# Side-chain changes in a minibinder against a DUF952 protein

The starting design was a 91-residue minibinder, modelled with its β-sheet against a DUF952 domain-containing protein from Chitinophagaceae.

Target: MIYHVLKKADWENALQQGVYKPASLSTEGFIHASKATQVAGVLQRYFKNEKDLLLLHINEHALLEPFTYEFSESVNDEFPHIFGPMNLDAVINVEPI

Starting design: GKVILKPKLDINYDENGELFSFVITVEVIKPDGKKYKFYFIWRKGREPKFKSIGADEPPKIDKKKLKNVNKEEILKIMEEFVKAVKKLYNQ

Modelled complex:
Amino acid sequence: MIYHVLKKADWENALQQGVYKPASLSTEGFIHASKATQVAGVLQRYFKNEKDLLLLHINEHALLEPFTYEFSESVNDEFPHIFGPMNLDAVINVEPI
Amino acid sequence: GKVILKPKLDINYDENGELFSFVITVEVIKPDGKKYKFYFIWRKGREPKFKSIGADEPPKIDKKKLKNVNKEEILKIMEEFVKAVKKLYNQ
Repeated sequence: MIYHVLKKADWENALQQGVYKPASLSTEGFIHASKATQVAGVLQRYFKNEKDLLLLHINEHALLEPFTYEFSESVNDEFPHIFGPMNLDAVINVEPI
Repeated sequence: GKVILKPKLDINYDENGELFSFVITVEVIKPDGKKYKFYFIWRKGREPKFKSIGADEPPKIDKKKLKNVNKEEILKIMEEFVKAVKKLYNQ
């Protein structure tokens, strides 16, 4: 199980489009994801004072695009990266956070 | 100075436990501390993709049609990809 934090509006747009394509796909070439233990840190570093956030619960075995775990020296831990658009049927739960 | 190459392999399985995709990552660390990452990305039913981070064009190996994808074949592809990256840095 891997996780992804996004704004509610971005998830609503993904539902309308039938696929999730965040800007990081264009700018970095992958979608940032997290292990369960990393979610709190992601919220503090990148989503401080942000409202209307959702946590996606993602079954990595249902992803249609490849993923890998890449080490982040700034956090000293490995983070999952998804190399392509995310199919919505890989999301098994959507949690307000 | 010497260039350090750090290869890594990630194999992804589908819900039935069958191999679905793999990613070969080669991190290159130059003597001045600059880092580059090179990716060989394969997904069942697609041509391999090559990607780089940190500049430089990604090295490409001969496009292989992956018919019988198993760990032995993946490791051979990984060896070939590592050699292609080594050539970019005259190693």

The binder's first strand and the loop after it ran along the target from Asn59 to Tyr69, making several hydrogen bonds to the backbone. Its second, third and fourth strands covered target Leu64, Pro66, Thr68, Glu70 and Phe83. At the edges, binder Lys35 and Arg46 formed salt bridges with target Glu73 and Glu65.

Every structure and outcome here was computed, and none was measured in an assay. Each mutant was made from and compared with the baseline, the best design up to that point. All changes were in the binder.

## 1. Glu15Asp and Tyr39Leu

Glu15Asp and Tyr39Leu together were predicted to diminish binding sharply. Glu15, in the loop after the first strand, had hydrogen-bonded to target Asn59 and rested against His61 and Ala62. Tyr39, on the third strand, had hydrogen-bonded to target Glu70 while packing against it and Phe83. Aspartate has less reach and leucine has no hydroxyl, so either could have contributed. The mutant could not be placed reliably on the target.

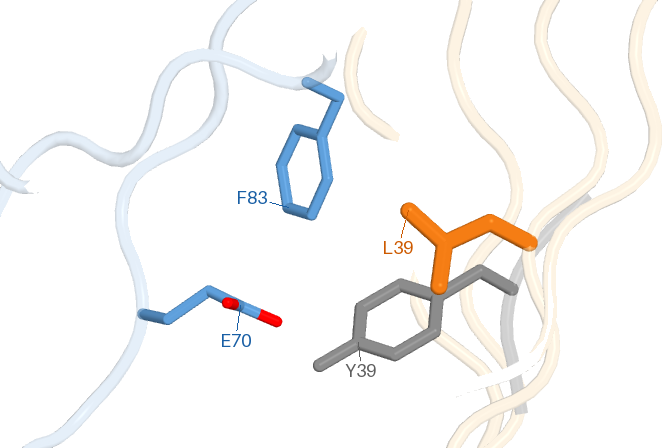
Tyr39Leu beside target Glu70 and Phe83, with the old side chain in gray, the new one in orange and target residues in blue. These views use one predicted model apiece and draw its polar contacts as dashes; only those that persist from model to model count as bonds in the text.

## 2. Ile41Pro

Ile41Pro was expected to reduce affinity severely. This third-strand isoleucine had lain against target Pro66 and Phe83, a good nonpolar match for both rings. Proline offers less reach and lacks the backbone NH used in strand pairing, so it probably disturbed the sheet as well as the contact. No convincing complex emerged.

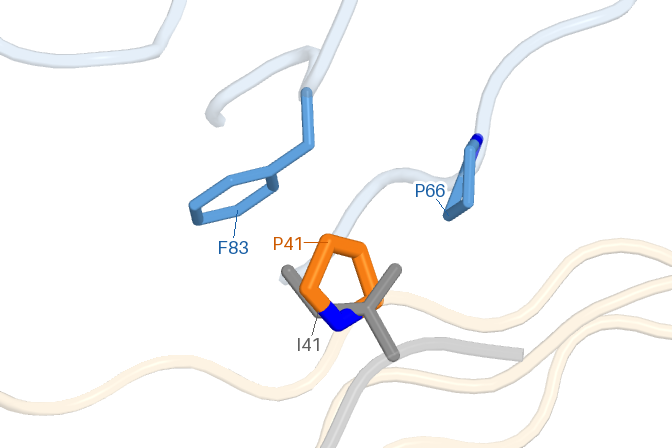
Ile41Pro with target Pro66 and Phe83.

## 3. Phe20Leu and Arg46Ala

The combination of Phe20Leu and Arg46Ala was predicted to be deleterious. Phe20, on the second strand, had leaned on target Leu64, and the loop residue Arg46 had paired with target Glu65. Leucine stays nonpolar, whereas alanine cannot form a salt bridge, but with the binding mode uncertain the two effects could not be separated.

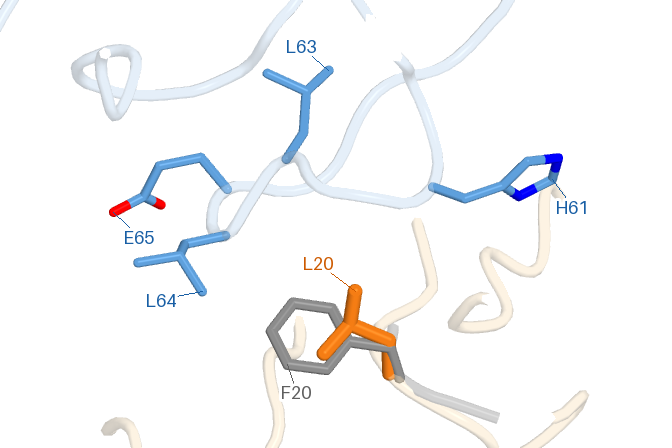
Phe20Leu near target His61, Leu63, Leu64 and Glu65.

## 4. Glu15Ser and Lys37Tyr

With Glu15Ser and Lys37Tyr, the design was expected to lose much of its affinity, and its position on the target became uncertain. Serine was probably too short to span the gap to target Asn59. Lys37, on the third strand, had only grazed target Glu70 and Phe71, though replacing it removed a positive charge from beside an acidic residue.

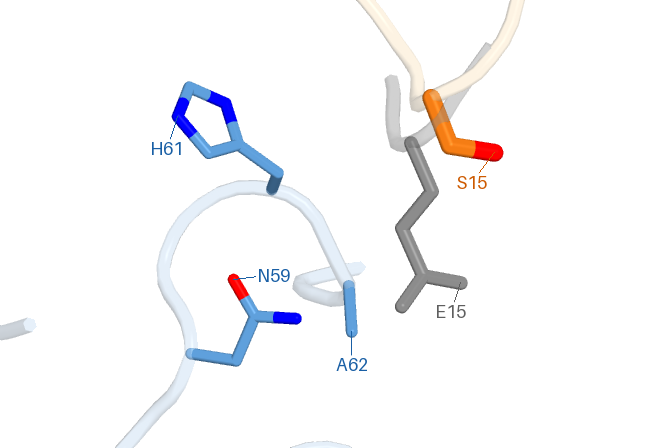
Glu15Ser, laid onto the earlier design's pose, with target Asn59, His61 and Ala62.

## 5. Phe20Lys

Phe20Lys was predicted to boost binding, and this mutant became the baseline. Where phenylalanine had packed against target Leu64, lysine hydrogen-bonded to the backbone of target Glu60, His61 and Leu63. That stretch is helical around His61, and exposed carbonyls at a helix end are natural partners for an ammonium group, which may explain the gain.

The rest of the interface adjusted too. Binder Asp10 gained a hydrogen bond to the backbone of target Tyr69, Val23 met target Pro66, and Arg46 took over from Arg43 in bonding to the backbone of target Leu64. Binder Lys8 and Asp10 lost their hydrogen bonds to target Thr68.

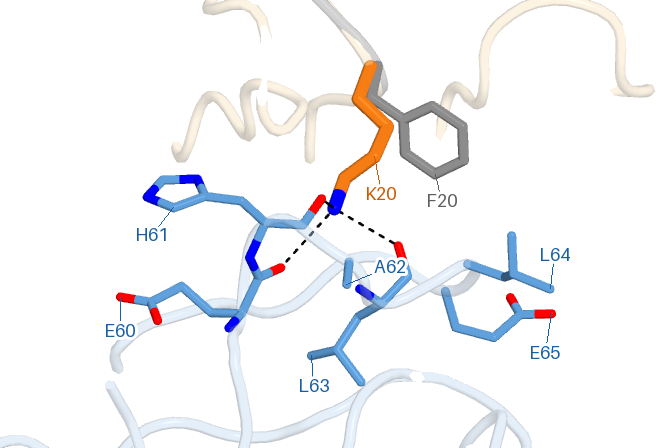
Phe20Lys alongside target residues Glu60 to Glu65.

## 6. Ser21Ala and Arg43Lys

Ser21Ala and Arg43Lys were together expected to enhance affinity, and both joined the baseline. On the second strand, serine had hardly reached target Pro66, whereas alanine settled against it, a methyl group plausibly suiting that ring better than a hydroxyl. On the third strand, Lys43 kept arginine's salt bridge to target Glu65 and its contact with Pro66, and added both packing against Leu64 and a hydrogen bond to its backbone. Binder Arg46 gave up its own bond to that backbone, and Val23 left target Pro66. Either change might have supplied the benefit.

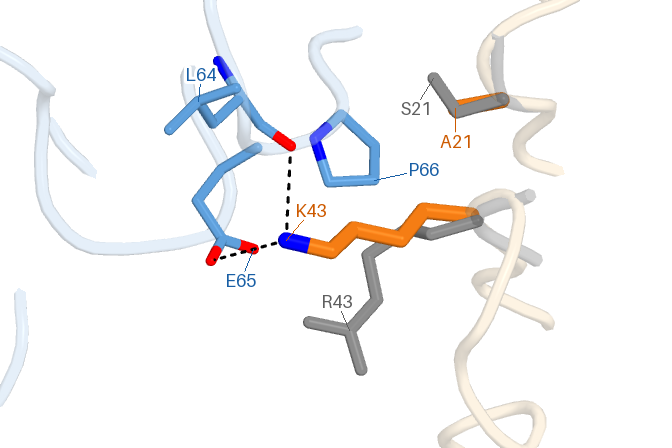
Arg43Lys and Ser21Ala around target Leu64, Glu65 and Pro66.

## 7. Asn12Gln and Ile41Pro

Pairing Asn12Gln with Ile41Pro was predicted to be strongly deleterious, and gave no dependable pose. Asn12, on the first strand, had packed against target Phe67 and hydrogen-bonded to its backbone, a fit that a longer amide might overshoot. However, the proline had been very damaging alone, so this mutant said little about glutamine.

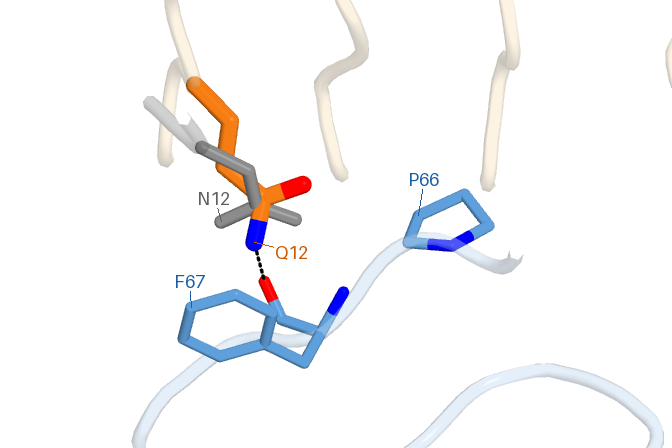
Asn12Gln next to target Pro66 and Phe67.

## 8. Arg46Glu and Lys51Leu

Arg46Glu with Lys51Leu was expected to reduce affinity. The charge reversal removed the salt bridge to target Glu65 and left Glu46 without a lasting partner, as one might expect of neighbouring acids. On the fourth strand, Leu51 still touched target Phe83 but lost lysine's contact with Gly29 and its hydrogen bond to the backbone of Glu28. Binder Lys8 and Asp10 regained their bonds to target Thr68, apparently without making up the difference.

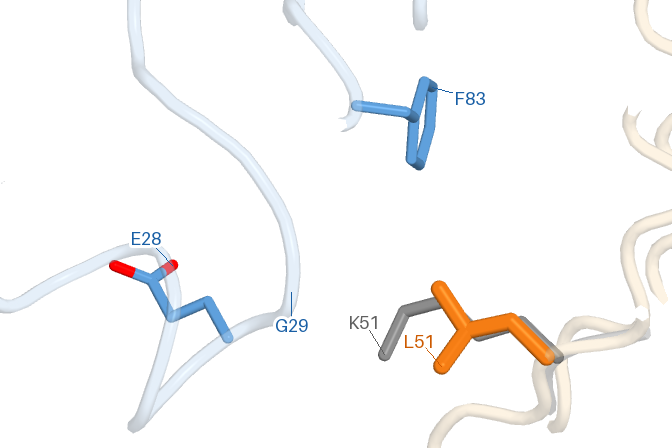
Lys51Leu with target Glu28, Gly29 and Phe83.

## 9. Lys20His and Thr25Leu

Lys20His and Thr25Leu, both on the second strand, were predicted to be beneficial and were carried into the baseline. His20 gave up lysine's backbone hydrogen bonds and only brushed target Leu63. Leu25, however, packed against target Glu70, presumably along its methylene groups, where threonine had scarcely reached Thr68 or Glu70.

Elsewhere, binder Asp10 recovered its hydrogen bond to target Thr68, while Glu15 gained a main-chain hydrogen bond with target His61 and contact with Ala62. The benefit may have come from the leucine or from this closer seating of the loop. Neither change was tested alone.

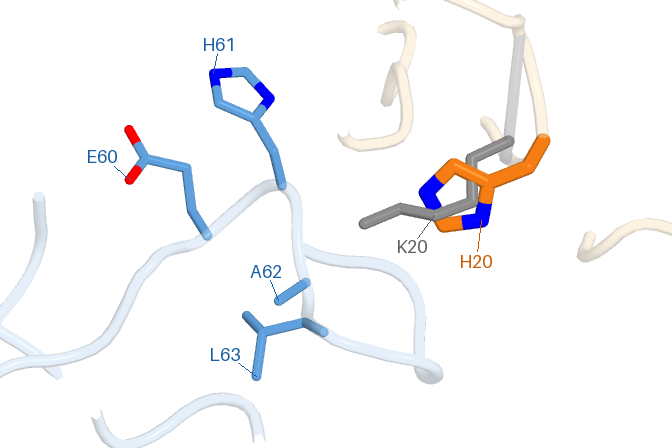
Lys20His facing target Glu60, His61, Ala62 and Leu63.

## 10. Val69Phe

Val69Phe was predicted to diminish binding. Neither side chain at this binder loop position made a persistent contact with the target. The salt bridge from binder Lys43 to target Glu65 disappeared, so the larger ring may have acted indirectly, but the contacts did not show how.

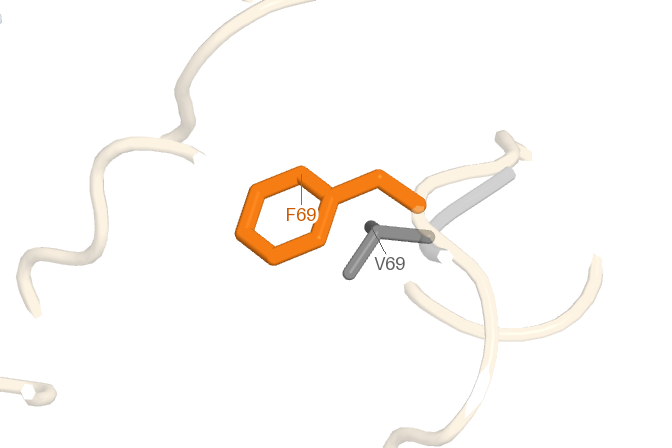
Val69Phe, with no target residue close enough to be drawn.

## 11. Lys37Gly

A large drop in affinity was expected for Lys37Gly. In the baseline, Lys37 now lay along target Glu70 and formed a salt bridge with it. Glycine removes both the charge and the packing surface, and is a poor strand former besides. Any of these could explain why the mutant had no well-defined pose.

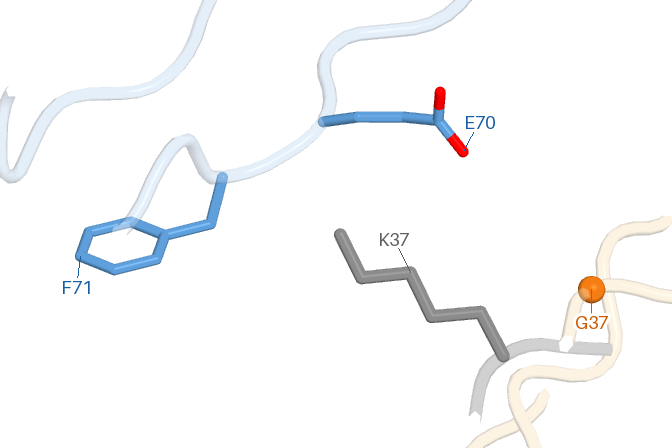
Lys37Gly opposite target Glu70 and Phe71.

## 12. Glu15Tyr and Arg46Lys

Glu15Tyr plus Arg46Lys was predicted to be deleterious. Tyr15 only skimmed target His61, having lost glutamate's hydrogen bonds to Asn59 and His61 and its packing on Ala62. Lys46 kept the positive charge but did not hold target Glu65, perhaps for want of arginine's reach. Binder Lys43 also lost its bond to the backbone of target Leu64.

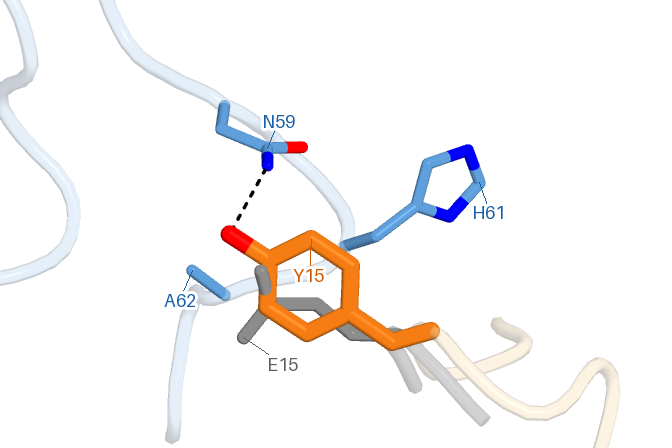
Glu15Tyr near target Asn59, His61 and Ala62.

## 13. Lys37Gln and Arg46Trp

Lys37Gln and Arg46Trp were expected to reduce affinity greatly. Each replaced a cation with a neutral side chain, ruling out the salt bridges these positions had made to target Glu70 and Glu65. That loss of charge pairing was a likely cause, although the modelled complex was too uncertain to inspect.

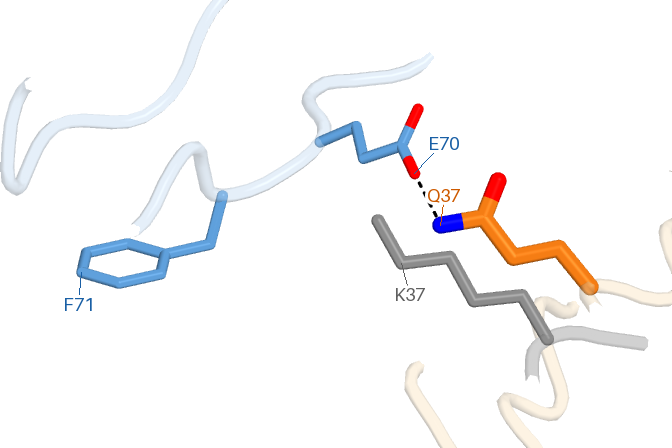
Lys37Gln beside target Glu70 and Phe71.

## 14. Ala21Leu and Lys43Leu

Introducing Ala21Leu and Lys43Leu was predicted to diminish binding drastically, and the binder found no reliable placement. Ala21 had already been touching target Pro66, so leucine may have crowded it. Leu43 could in principle keep lysine's nonpolar contacts, but could supply neither its salt bridge to target Glu65 nor a side-chain hydrogen bond to Leu64.

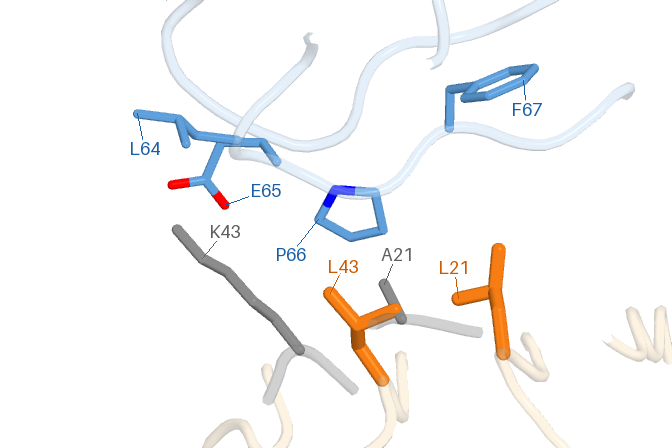
Lys43Leu and Ala21Leu with target Leu64, Glu65, Pro66 and Phe67.

## 15. Lys8Met and Asp10Glu

Lys8Met and Asp10Glu, on the first strand, were predicted to be highly deleterious, leaving the pose unresolved. Lys8 had formed a salt bridge with target Glu78 and a hydrogen bond to the backbone of Tyr69. Asp10 had bonded to that same backbone and to target Thr68. Methionine lacks the amine, and glutamate carries its carboxylate farther out, so either might have upset this network.

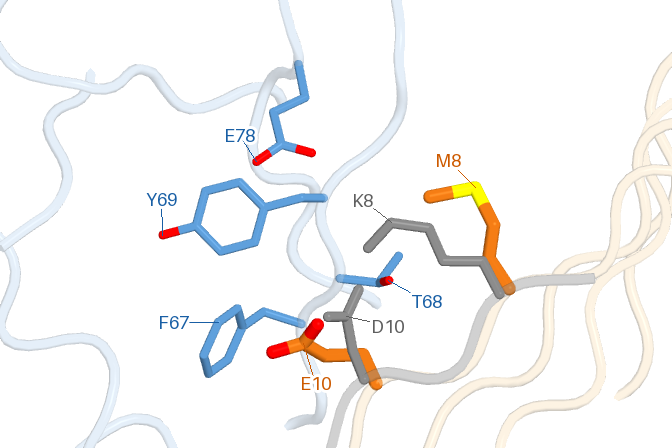
Asp10Glu and Lys8Met along target Phe67, Thr68, Tyr69 and Glu78.

## 16. Asp10Asn and Asp14His

For Asp10Asn with Asp14His, affinity was expected to fall steeply. Asparagine keeps aspartate's size but trades an acceptor for a donor, which could spoil the bonds to target Thr68 and Tyr69. Asp14, in the loop, had made only a glancing contact with target His61. Without a trustworthy pose, the cause remained open.

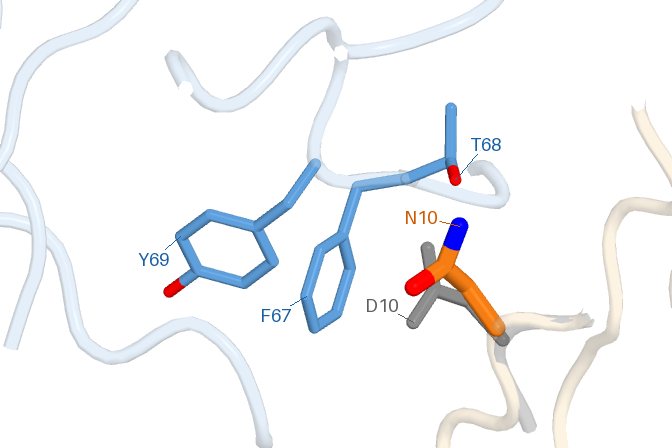
Asp10Asn, laid onto the earlier design's pose, with target Phe67, Thr68 and Tyr69.

## 17. Glu15Asp and His20Met

Glu15Asp and His20Met were predicted to diminish binding substantially. Asp15 still hydrogen-bonded to target Asn59 but lost the main-chain bond with His61 and the packing against His61 and Ala62. Met20, like histidine, just grazed target Leu63. Binder Val23 also parted from target Phe83, and Lys43 lost its salt bridge to target Glu65. The shorter acid was the likelier culprit, suggesting that the bond to Asn59 was not enough.

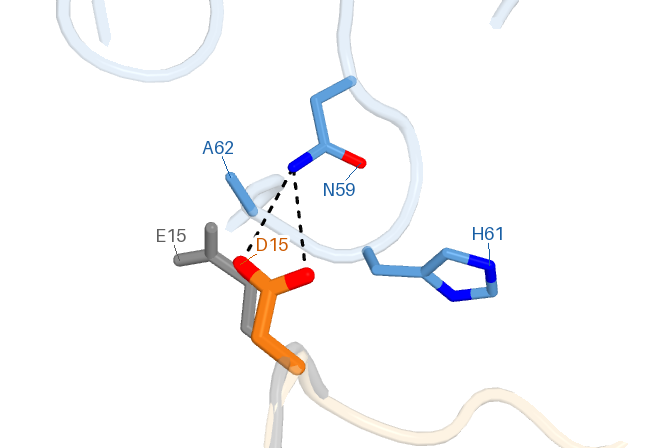
Glu15Asp with target Asn59, His61 and Ala62.

## 18. Glu15His

Glu15His by itself was expected to reduce affinity markedly. Histidine kept the packing against target His61 and Ala62 but lost the hydrogen bonds to Asn59 and His61, and binder Lys43 again lost its salt bridge to target Glu65. Packing alone therefore seemed insufficient here, with glutamate probably favored because it packed and hydrogen-bonded at once.

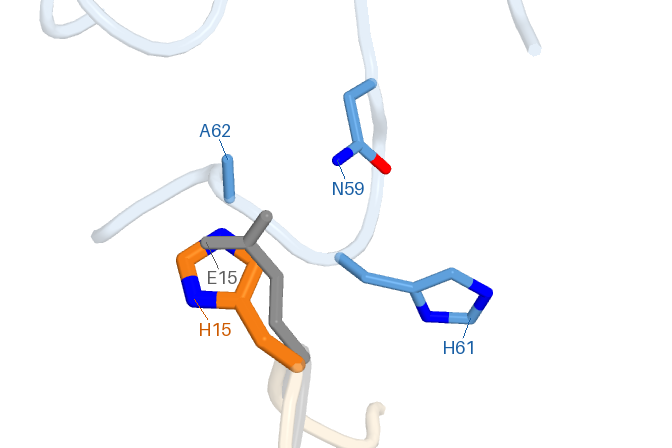
Glu15His against target Asn59, His61 and Ala62.

## 19. Asp14Thr and Glu15Phe

The adjacent changes Asp14Thr and Glu15Phe were predicted to be severely deleterious. Thr14 touched target His61 as lightly as aspartate had. Phe15 lost glutamate's hydrogen bonds and close packing, keeping only a faint contact with target His61. As with tyrosine, a large ring appeared to fit this site poorly.

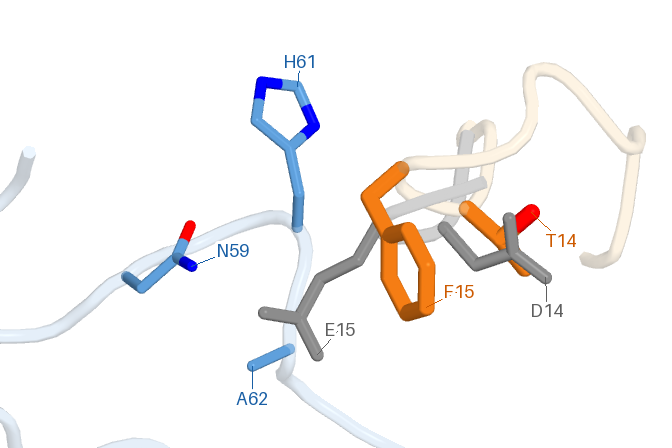
Glu15Phe and Asp14Thr near target Asn59, His61 and Ala62.

## What the predictions favor against this target

The best design was mutant 9, which differed from the start by Phe20His, Ser21Ala, Thr25Leu and Arg43Lys. Its interface was modelled with confidence, and it was predicted to bind far better than the starting design.

Final design: GKVILKPKLDINYDENGELHAFVILVEVIKPDGKKYKFYFIWKKGREPKFKSIGADEPPKIDKKKLKNVNKEEILKIMEEFVKAVKKLYNQ

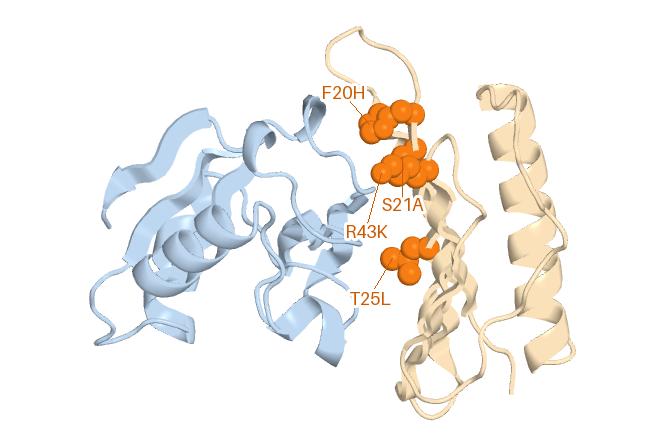
The final complex, with the target in pale blue, the binder in pale orange and the side chains that differ from the start as orange spheres.

The predictions favor a compact nonpolar center, with binder Ala21, Val23, Tyr39 and Ile41 covering target Pro66, Thr68 and Phe83, and Leu25 extending the cover to Glu70. Around it they favor cations facing the target's acids: Lys43 and Arg46 for Glu65, Lys37 for Glu70, Lys35 for Glu73 and Lys8 for Glu78.

Exposed target backbone calls for polar partners, with binder Asp10 at Tyr69, Asn12 at Phe67 and Lys51 at Glu28. Glutamate is preferred at position 15, where it both bonded to target Asn59 and packed against His61 and Ala62. Position 20 did well with lysine or, alongside Leu25, histidine.

The clearest things to avoid, each tested alone, are proline at binder position 41, glycine at 37, histidine at 15 and phenylalanine at 69. Paired changes also argue, less directly, against other replacements of Glu15, altering Asp10 or Arg46, removing the interface's positive charges and adding bulk at 21.